# Binding an acidic strand on Gordonia homocitrate synthase

How does a protein grip a surface where glutamates, which are costly to strip of water, lie among valine, isoleucine and tyrosine? That is the problem posed by this patch of strands and loops on homocitrate synthase from Gordonia.

Target sequence: MTISESIRSHAGLISRGEVSPLKDVPFHGAADAPITRRVLAGGDLFPEAEKRVVAHEMRAVSAAARDYCEPHVHDCPEINILLSLDRLVYEITLGDEVYEVEAPASIYIPAGLVHSANVIEGSGFFVAIIETADYVAKPPPAQAS

Starting minibinder, 91 residues: SRRERPWIVQFINAENPGIRRARRFRSRREAEAEVRRIARRLGLRLKLVRREPDLAIYAAPEGIFLVIIHESKRRYRRMQFTRETHERALR

Folding the sequences together gives this model.
């Protein structure tokens, strides 16, 4: 009997996440702001996961923060969740429409819809739930400015 | 892009102020034209609440605000557009 066999556990079902900088994400750049990005679910963390979950932790982001997320699309749906114990405001692009959204809020993004999400100011969490374990992002069909 | 269209028109309903519809324009003049277009399309009678070189706030009946803001002044987004603020604006 190994030590593993004597300690039965579901510990493999628990993850504290993996820090994954915004600059390493397709259609994202470095944020000039106090933002920590973590991958909390996906195939690398849980082999049987069918969804990818990421969270951005914002720590007193000022209104002068620069955008880091470019418009893009996915072949699957995505849900964005905004939560704060104080104040958190995001700029959300959905197609050719732009919204400024204060937490608490959720945003449903159908497959194929061009979107982006950038914090305007505040503290709290942005959570993305992507309806596939693998992250694939594509450019918008018409990128003319 | 944000640099090419730094003028933002926001449509705000004070009953749900946590969501502001926005559109971007190249000039203040185009932003003012959009405010007038929205007012005509929706039959809104606008009252000017505040005007500055890079900001304009209009109030209309039924909890509506139309706001023009320049990108460089994005921290004006902290301004409160509540039911109470709207009621004061229309007094």
């Amino acid at each position: 009997m190994t030590i593993s066999e004597s300690i039965r556990s579901h510990a493999g079902l628990i993850s504290r996440g993996e820090v994954s900088p915004l600059k390493d994400v397709p259609f994202h750049g470095a944020a000039d702001a106090p933002i920590t990005r973590r991958v909390l679910a996906g195939g690398d963390l849980f082999p049987e996961a069918e969804k990818r979950v990421v969270a951005h932790e914002m720590r007193a982001v000022s209104a002068a923060a620069r955008d880091y997320c470019e418009p893009h699309v996915h072949d699957c749906p995505e849900i964005n969740i905004l939560l704060s114990l104080d104040r958190l405001v995001y700029e959300i692009t959905l197609g050719d429409e732009v919204y400024e959204v204060e937490a608490p809020a959720s945003i449903y993004i159908p497959a194929g819809l061009v979107h982006s999400a950038n914090v305007i100011e505040g503290s709290g969490f942005f959570v993305a739930i992507i309806e596939t374990a693998d992250y694939v992002a594509k450019p918008p069909p018409a990128q003319a400015s | 892009s944000r640099r090419e269209r730094p003028w933002i028109v926001q449509f705000i309903n004070a009953e749900n102020p946590g969501i502001r519809r926005a559109r971007r324009f190249r000039s203040r003049r185009e932003a003012e034209a959009e405010v007038r277009r929205i007012a005509r399309r929706l039959g809104l009678r606008l009252k000017l609440v505040r005007r500055e070189p890079d900001l304009a706030i209009y109030a209309a009946p039924e909890g509506i605000f139309l706001v023009i803001i320049h990108e460089s002044k994005r921290r004006y987004r902290r301004m409160q557009f509540t039911r109470e603020t709207h009621e004061r604006a229309l007094r």

Every structure here is computed, and every binding outcome is inferred from those structures rather than measured. Each round mutates the incumbent, the best design so far, and is compared with it. Residues belong to the binder unless identified as the target's.

1. Arg2 forms a salt bridge with target Asp67, Ala22 in the second strand pairs with target Val98, and loop residue Arg77 contacts target Arg87, Glu100 and Ile120. After Arg2Lys/Ala22Trp/Arg77Asn, does predicted binding go down? Yes, sharply. No reliable pose emerges. Tryptophan may crowd the paired strands, and asparagine gives up a charge, but the effects cannot be separated.

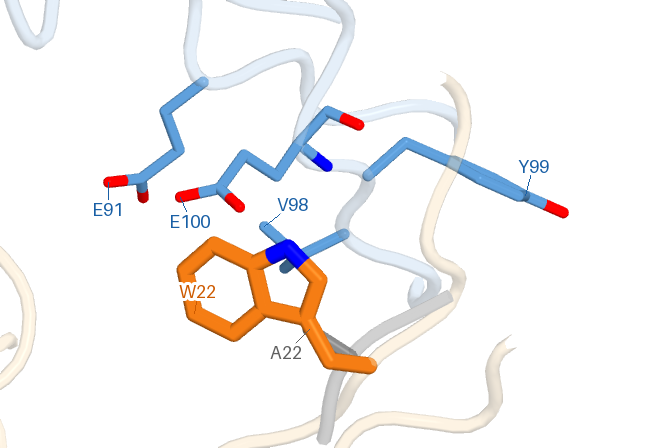
Ala22Trp near target Glu91, Val98, Tyr99 and Glu100, with the old side chain gray, the new one orange and target residues blue. Each close-up shows one of several predicted models, with close polar atoms joined by dashes; some don't hold up in repeat predictions, and the text doesn't count them.

2. Arg20, in the second strand, shares a backbone hydrogen bond with target Glu100, while loop residue Arg75 has no steady partner. Would Arg20Thr/Arg75Lys make the binder better? Probably not; it looks worse. The binder's placement becomes uncertain. Since lysine preserves its position's charge, losing Arg20 beside a glutamate is the likelier cause.

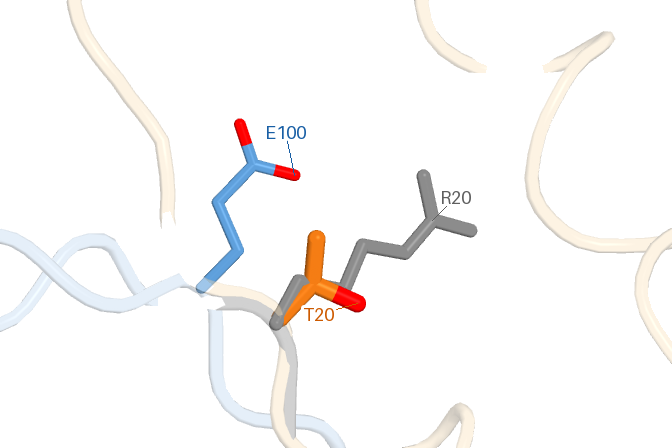
Arg20Thr beside target Glu100.

3. Arg2 reaches from its loop to target Asp67, and Arg20 pairs with target Glu100. True or false: relative to the incumbent, Arg2Lys/Arg20Glu would favor binding. False; it is predicted to disfavor binding strongly. No dependable complex forms in the model. The new glutamate plausibly repels the acidic strand, though Lys2 may contribute.

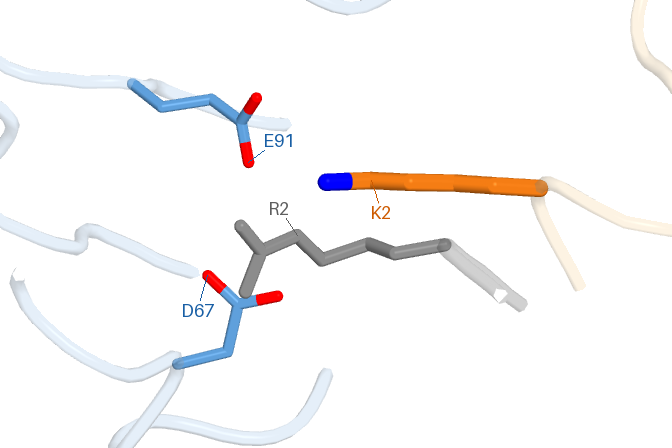
Arg2Lys with target Asp67 and Glu91.

4. Arg21, in the second strand, lies against target Glu97 and Tyr99. Does Arg21Tyr lower predicted binding? Yes, by a wide margin, and the pose is left unresolved. Arginine probably suits this spot because it can lie along an aromatic ring while holding a positive charge near a carboxylate.

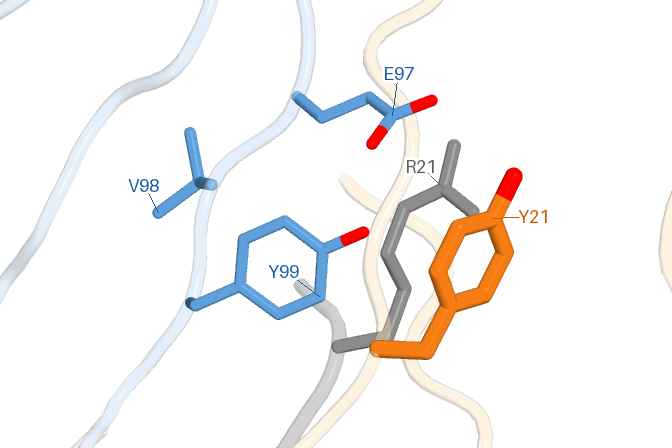
Arg21Tyr with target Glu97, Val98 and Tyr99.

5. Ile19, in the second strand, rests on target Tyr99, and loop residue Tyr76 makes no lasting contact. Would Ile19Val/Tyr76Pro improve the binder? Probably, yes; it looks far better and becomes the incumbent. Val19 still meets target Tyr99, and Pro76 has no steady partner. Gln10 and Arg20 engage target Glu100 more fully, while Arg77 and Arg78 lose salt bridges. The smaller valine may let the strands settle, or proline may usefully stiffen the loop.

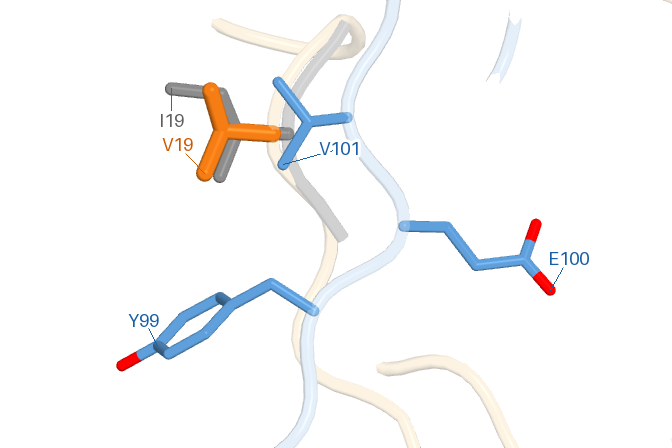
Ile19Val with target Tyr99, Glu100 and Val101.

6. Gln10, in the first strand, leans on target Glu100 and hydrogen-bonds to it. True or false: Gln10Ala would favor binding. False; predicted binding is much poorer. No convincing pose remains. Alanine's side chain cannot donate a hydrogen bond, which suggests that the amide helps anchor the interface.

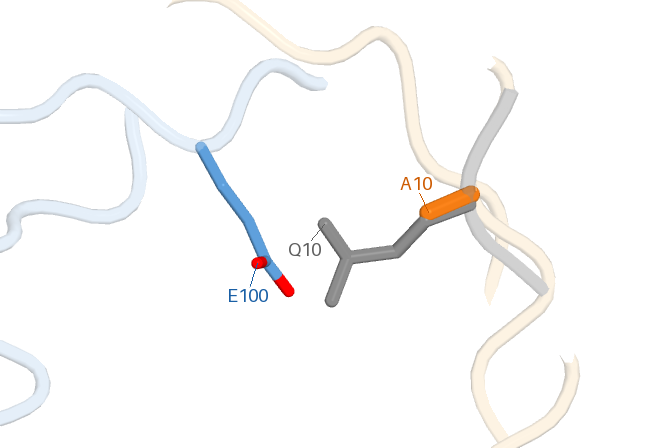
Gln10Ala beside target Glu100.

7. Loop residue Phe81 only grazes target Glu102. After Phe81Ala, does modelled binding fall? Yes, steeply. Ala81 has no stable contact, the binder shifts, and target Glu100 loses both its packing against Gln10 and a salt bridge with Arg75. The ring may support the binder's own structure near the interface.

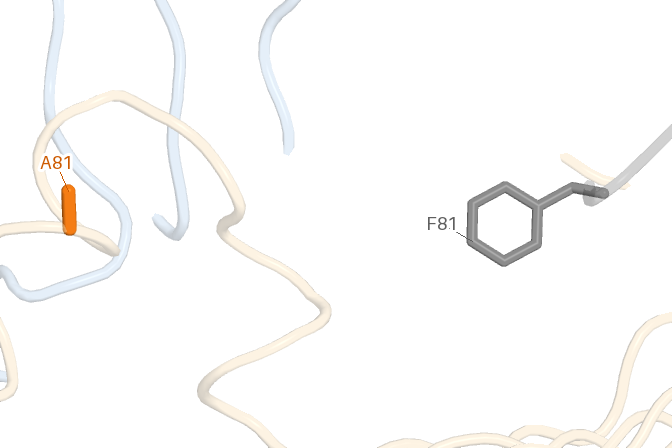
Phe81Ala, with the old binder overlaid on the new pose.

8. Ser1, at the tip of the chain, has no steady hold on the target. Would Ser1Gln make a better binder? Probably not; it looks far worse. Gln1 finds no partner either. Arg74 gains a salt bridge to target Glu100 as Arg20 loses its own. The contacts at position 1 do not explain this result.

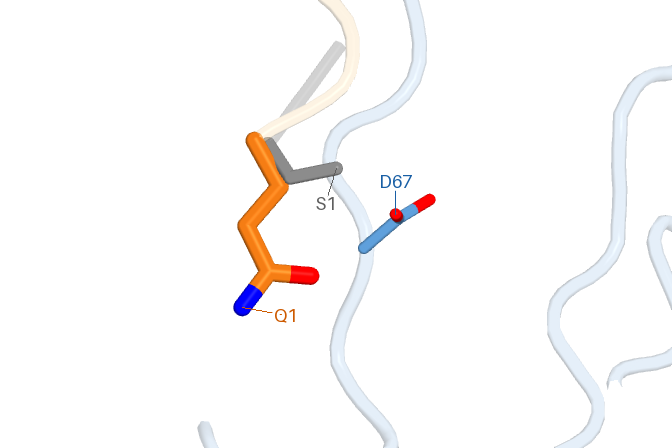
Ser1Gln with target Asp67.

9. Arg20 now forms salt bridges with target Glu100 and Glu102, while Arg75 contacts target Ala63, Glu100 and Ile120. True or false: Arg20Tyr/Arg75Lys would favor binding. False; computed binding suffers badly. Tyr20 keeps only the backbone pairing, and Lys75 trades arginine's contacts for a backbone hydrogen bond to target Arg87. The lost charge pairs probably matter, even though Arg74 picks up target Glu100.

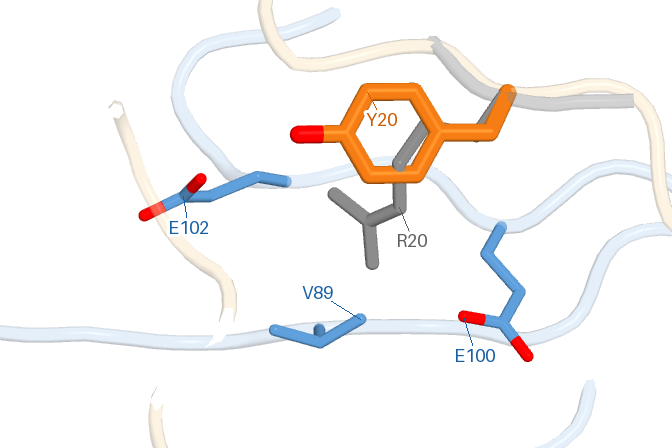
Arg20Tyr with target Val89, Glu100 and Glu102.

10. Arg2 holds target Asp67 and the backbones of target Ala65 and Val119, while Ala22 pairs with target Val98. Does predicted binding drop after Arg2Gly/Ala22Ser? Yes, greatly. Gly2 lets go, Ser22 keeps the backbone bond, and in the shifted pose Arg20 loses target Glu102. Glycine's flexibility or a small polar group facing valine could be responsible.

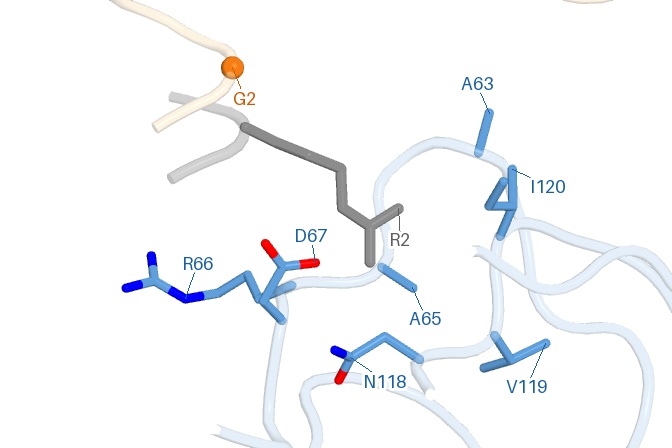
Arg2Gly with target residues including Ala65, Asp67 and Val119.

11. Arg20 still bridges target Glu100 and Glu102. Would Arg20Phe make the binder better? Probably not; it looks far worse, and the binder cannot be placed reliably. This mutation isolates position 20, supporting the inference that the two glutamates call for a positive charge that aromatic bulk cannot replace.

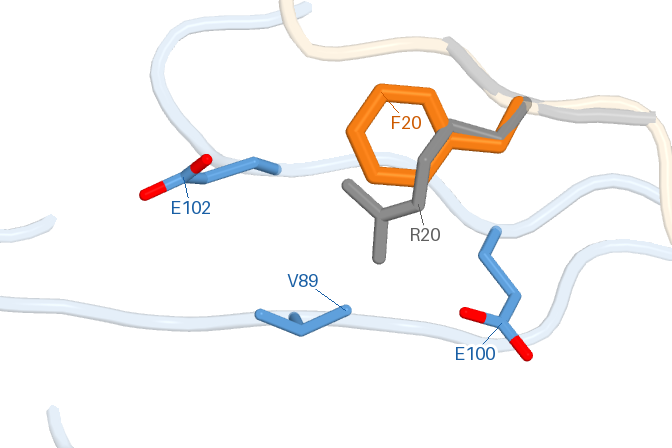
Arg20Phe with target Val89, Glu100 and Glu102.

12. Loop residue Arg3 sits near the like-charged target Arg66, and Val19 rests on target Tyr99. True or false: Arg3Gln/Val19Met would favor binding. False; it is expected to disfavor binding. Gln3 merely brushes target Arg66, and Met19 hardly reaches target Tyr99 and Glu100. Poorer packing at position 19 may outweigh any relief from repulsion.

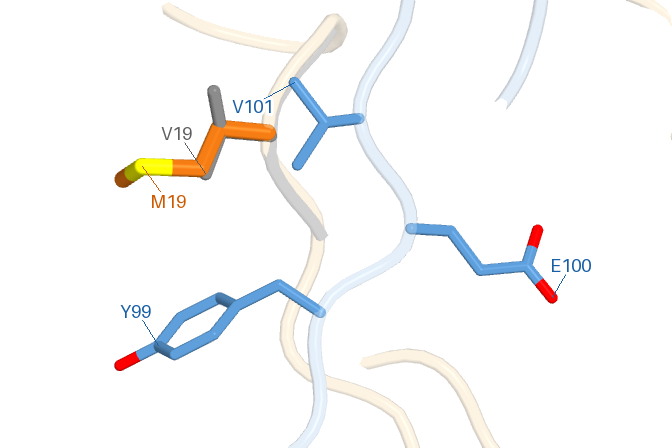
Val19Met with target Tyr99, Glu100 and Val101.

13. Arg2 grips target Asp67 and nearby backbone, Ala22 pairs with target Val98, and Arg24, further along the second strand, forms a salt bridge with target Glu91. After Arg2Leu/Ala22Gln/Arg24Lys, does predicted binding go down? No, it goes up instead, and all three mutations carry forward. The pose shifts, Leu2 disengages, and Arg3 takes over target Asp67. Lys24 keeps the salt bridge, while Gln22 lies against target Val98 and hydrogen-bonds to target Glu91. That added reach may explain the gain, though it is not tested alone.

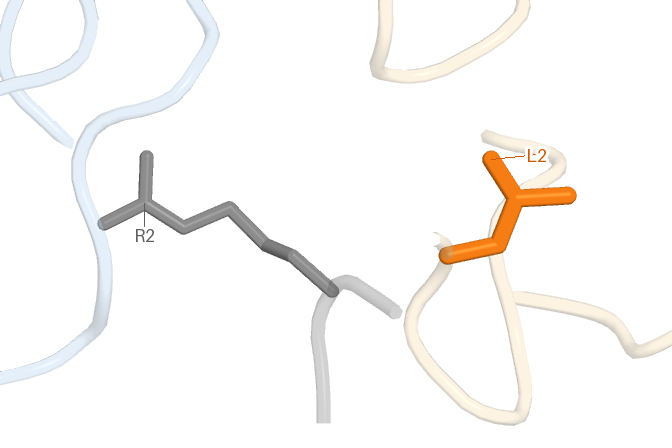
Arg2Leu, with the old binder overlaid on the new pose.

14. Arg21 lies across target Glu97 and Tyr99, and loop residue Glu71 skims target Ala63. Would Arg21Met/Glu71Asp improve the binder? Probably not; it looks much worse. Met21 touches the same pair, but Asp71 has no steady contact, the pose moves, and Arg3 and Arg20 each lose a salt bridge. As with tyrosine, a neutral residue at position 21 seems insufficient, although Asp71 may share the blame.

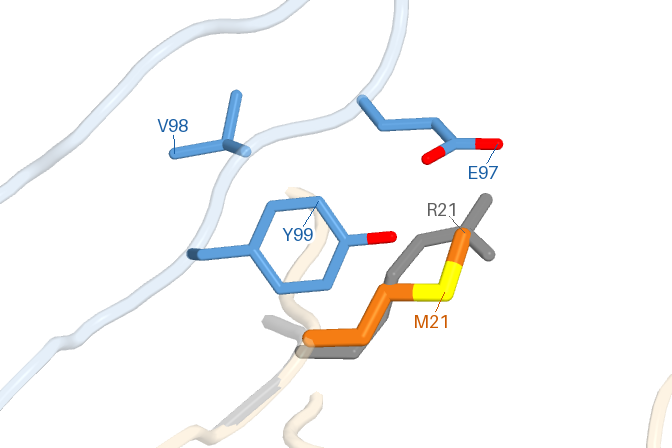
Arg21Met with target Glu97, Val98 and Tyr99.

15. Gln22 hydrogen-bonds to target Glu91 and sits against target Val98. True or false: Gln22Ile would favor binding. True; predicted binding improves, making this the incumbent. Ile22 gives up the bond to target Glu91, keeps the backbone pairing, and packs against target Val98 and Glu100, while Arg20 loses its salt bridge to the latter. Isoleucine's preference for strands and its nonpolar surface probably repay those losses.

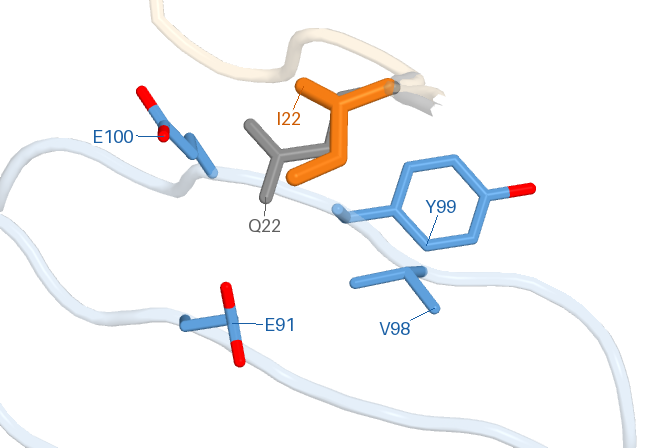
Gln22Ile with target Glu91, Val98, Tyr99 and Glu100.

16. Ile8, in the first strand, grazes target Glu100, Arg20 forms a salt bridge with target Glu102, and Glu71 brushes target Ala63. Does Ile8Thr/Arg20Leu/Glu71Asp reduce modelled binding? Yes, severely. Thr8 stays marginal, Leu20 rests on target Glu100, and Asp71 pairs with target Arg66. However, target Glu102 loses its bridges to positions 20 and 78, and Val19 slips off target Tyr99. Removing Arg20 is again the leading suspect.

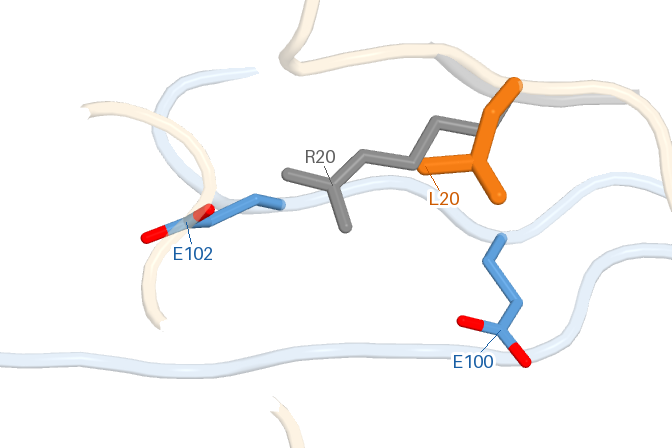
Arg20Leu with target Glu100 and Glu102.

17. Loop residue Lys73 just reaches target Glu121, while Arg77 forms a salt bridge with target Asp86 and lies against target Arg87. Would Lys73Arg/Arg77Lys make the binder better? Probably not; it looks unchanged, so the incumbent stays. Arg73 remains peripheral, Lys77 keeps the packing without the bridge, and Arg75 gains contact with target Ile120. Preserving the loop's charge may be enough here.

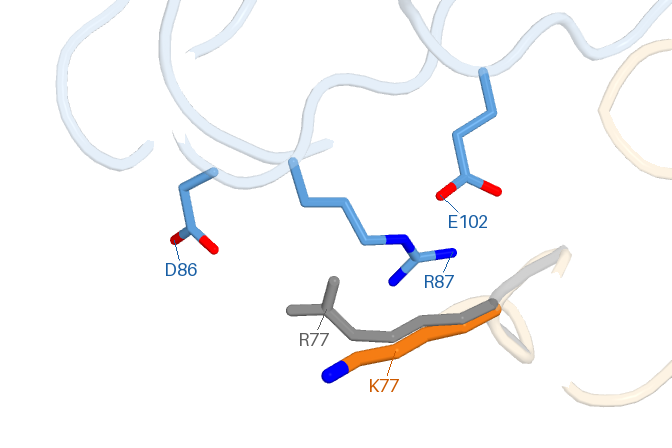
Arg77Lys with target Asp86, Arg87 and Glu102.

18. Val19 and Arg21 share target Tyr99, Arg21 also meets target Glu97, and Arg77 pairs with target Asp86. True or false: Val19Ile/Arg21Phe/Arg77Glu would favor binding. False; a large loss is predicted. Phe21 retains both neighbors, but Ile19 makes only glancing contacts, Glu77 disengages, and Arg20 loses its bridge to target Glu102. Removing two positive charges and adding a negative one probably suits this acidic surface poorly.

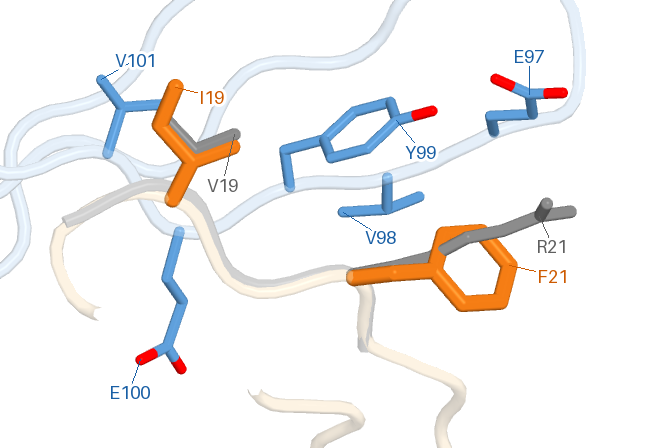
Val19Ile/Arg21Phe along the target strand from Glu97 to Val101.

19. Arg77 contacts target Asp86 and Arg87, while its loop neighbor Arg78 holds target Glu102 and the backbone of target Ala103. After Arg77Glu/Arg78Tyr, does predicted binding go down? Yes, it does. Glu77 finds no steady partner, and Tyr78 only skims target Arg87 and Glu102. Arg20 regains its bridge to target Glu100, apparently too little to offset the two that the loop loses.

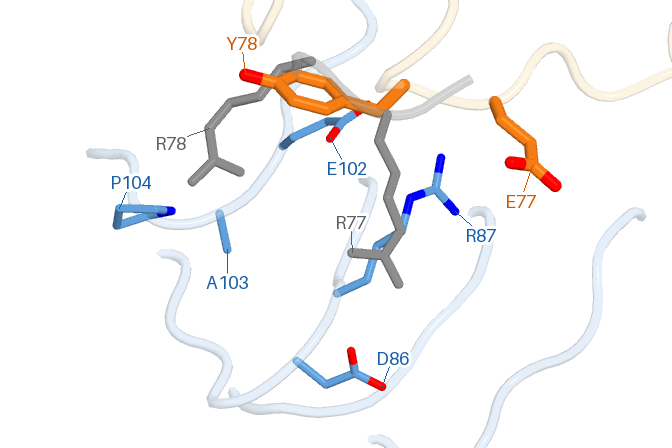
Arg77Glu/Arg78Tyr with target Asp86, Arg87, Glu102, Ala103 and Pro104.

The best design overall comes from round 15 and differs from the start by Arg2Leu/Ile19Val/Ala22Ile/Arg24Lys/Tyr76Pro. Its predicted binding is far better than the start's, and its interface is modelled with confidence.

Final sequence: SLRERPWIVQFINAENPGVRRIRKFRSRREAEAEVRRIARRLGLRLKLVRREPDLAIYAAPEGIFLVIIHESKRRPRRMQFTRETHERALR

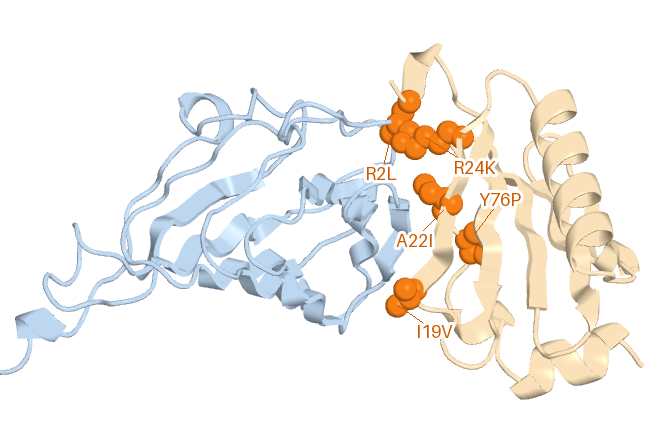
The final complex, with the target pale blue, the binder pale orange and side chains that differ from the start as orange spheres.

The predictions favor a binder whose backbone at positions 18, 20 and 22 pairs with target Glu102, Glu100 and Val98, respectively. Along that stretch they favor arginine at 20 beside the glutamates, arginine at 21 across target Glu97 and Tyr99, and isoleucine at 22 against target Val98. Valine at 19 appears to suit target Tyr99, though its benefit cannot be separated from that of Pro76. Gln10 supplies a hydrogen bond to target Glu100, and either lysine or arginine at 24 reaches target Glu91.

They also favor a positive loop, with Arg74, Arg75, Arg77 and Arg78 meeting target Glu121, Glu100, Asp86 and Glu102, respectively; lysine appears tolerable at 77. They argue against neutral or acidic replacements at 20, neutral ones at 21, trimming Gln10 and making the loop more acidic. Ser1 and Phe81 are also best kept, since the single mutation tried at each sharply lowers predicted binding despite little direct contact with the target.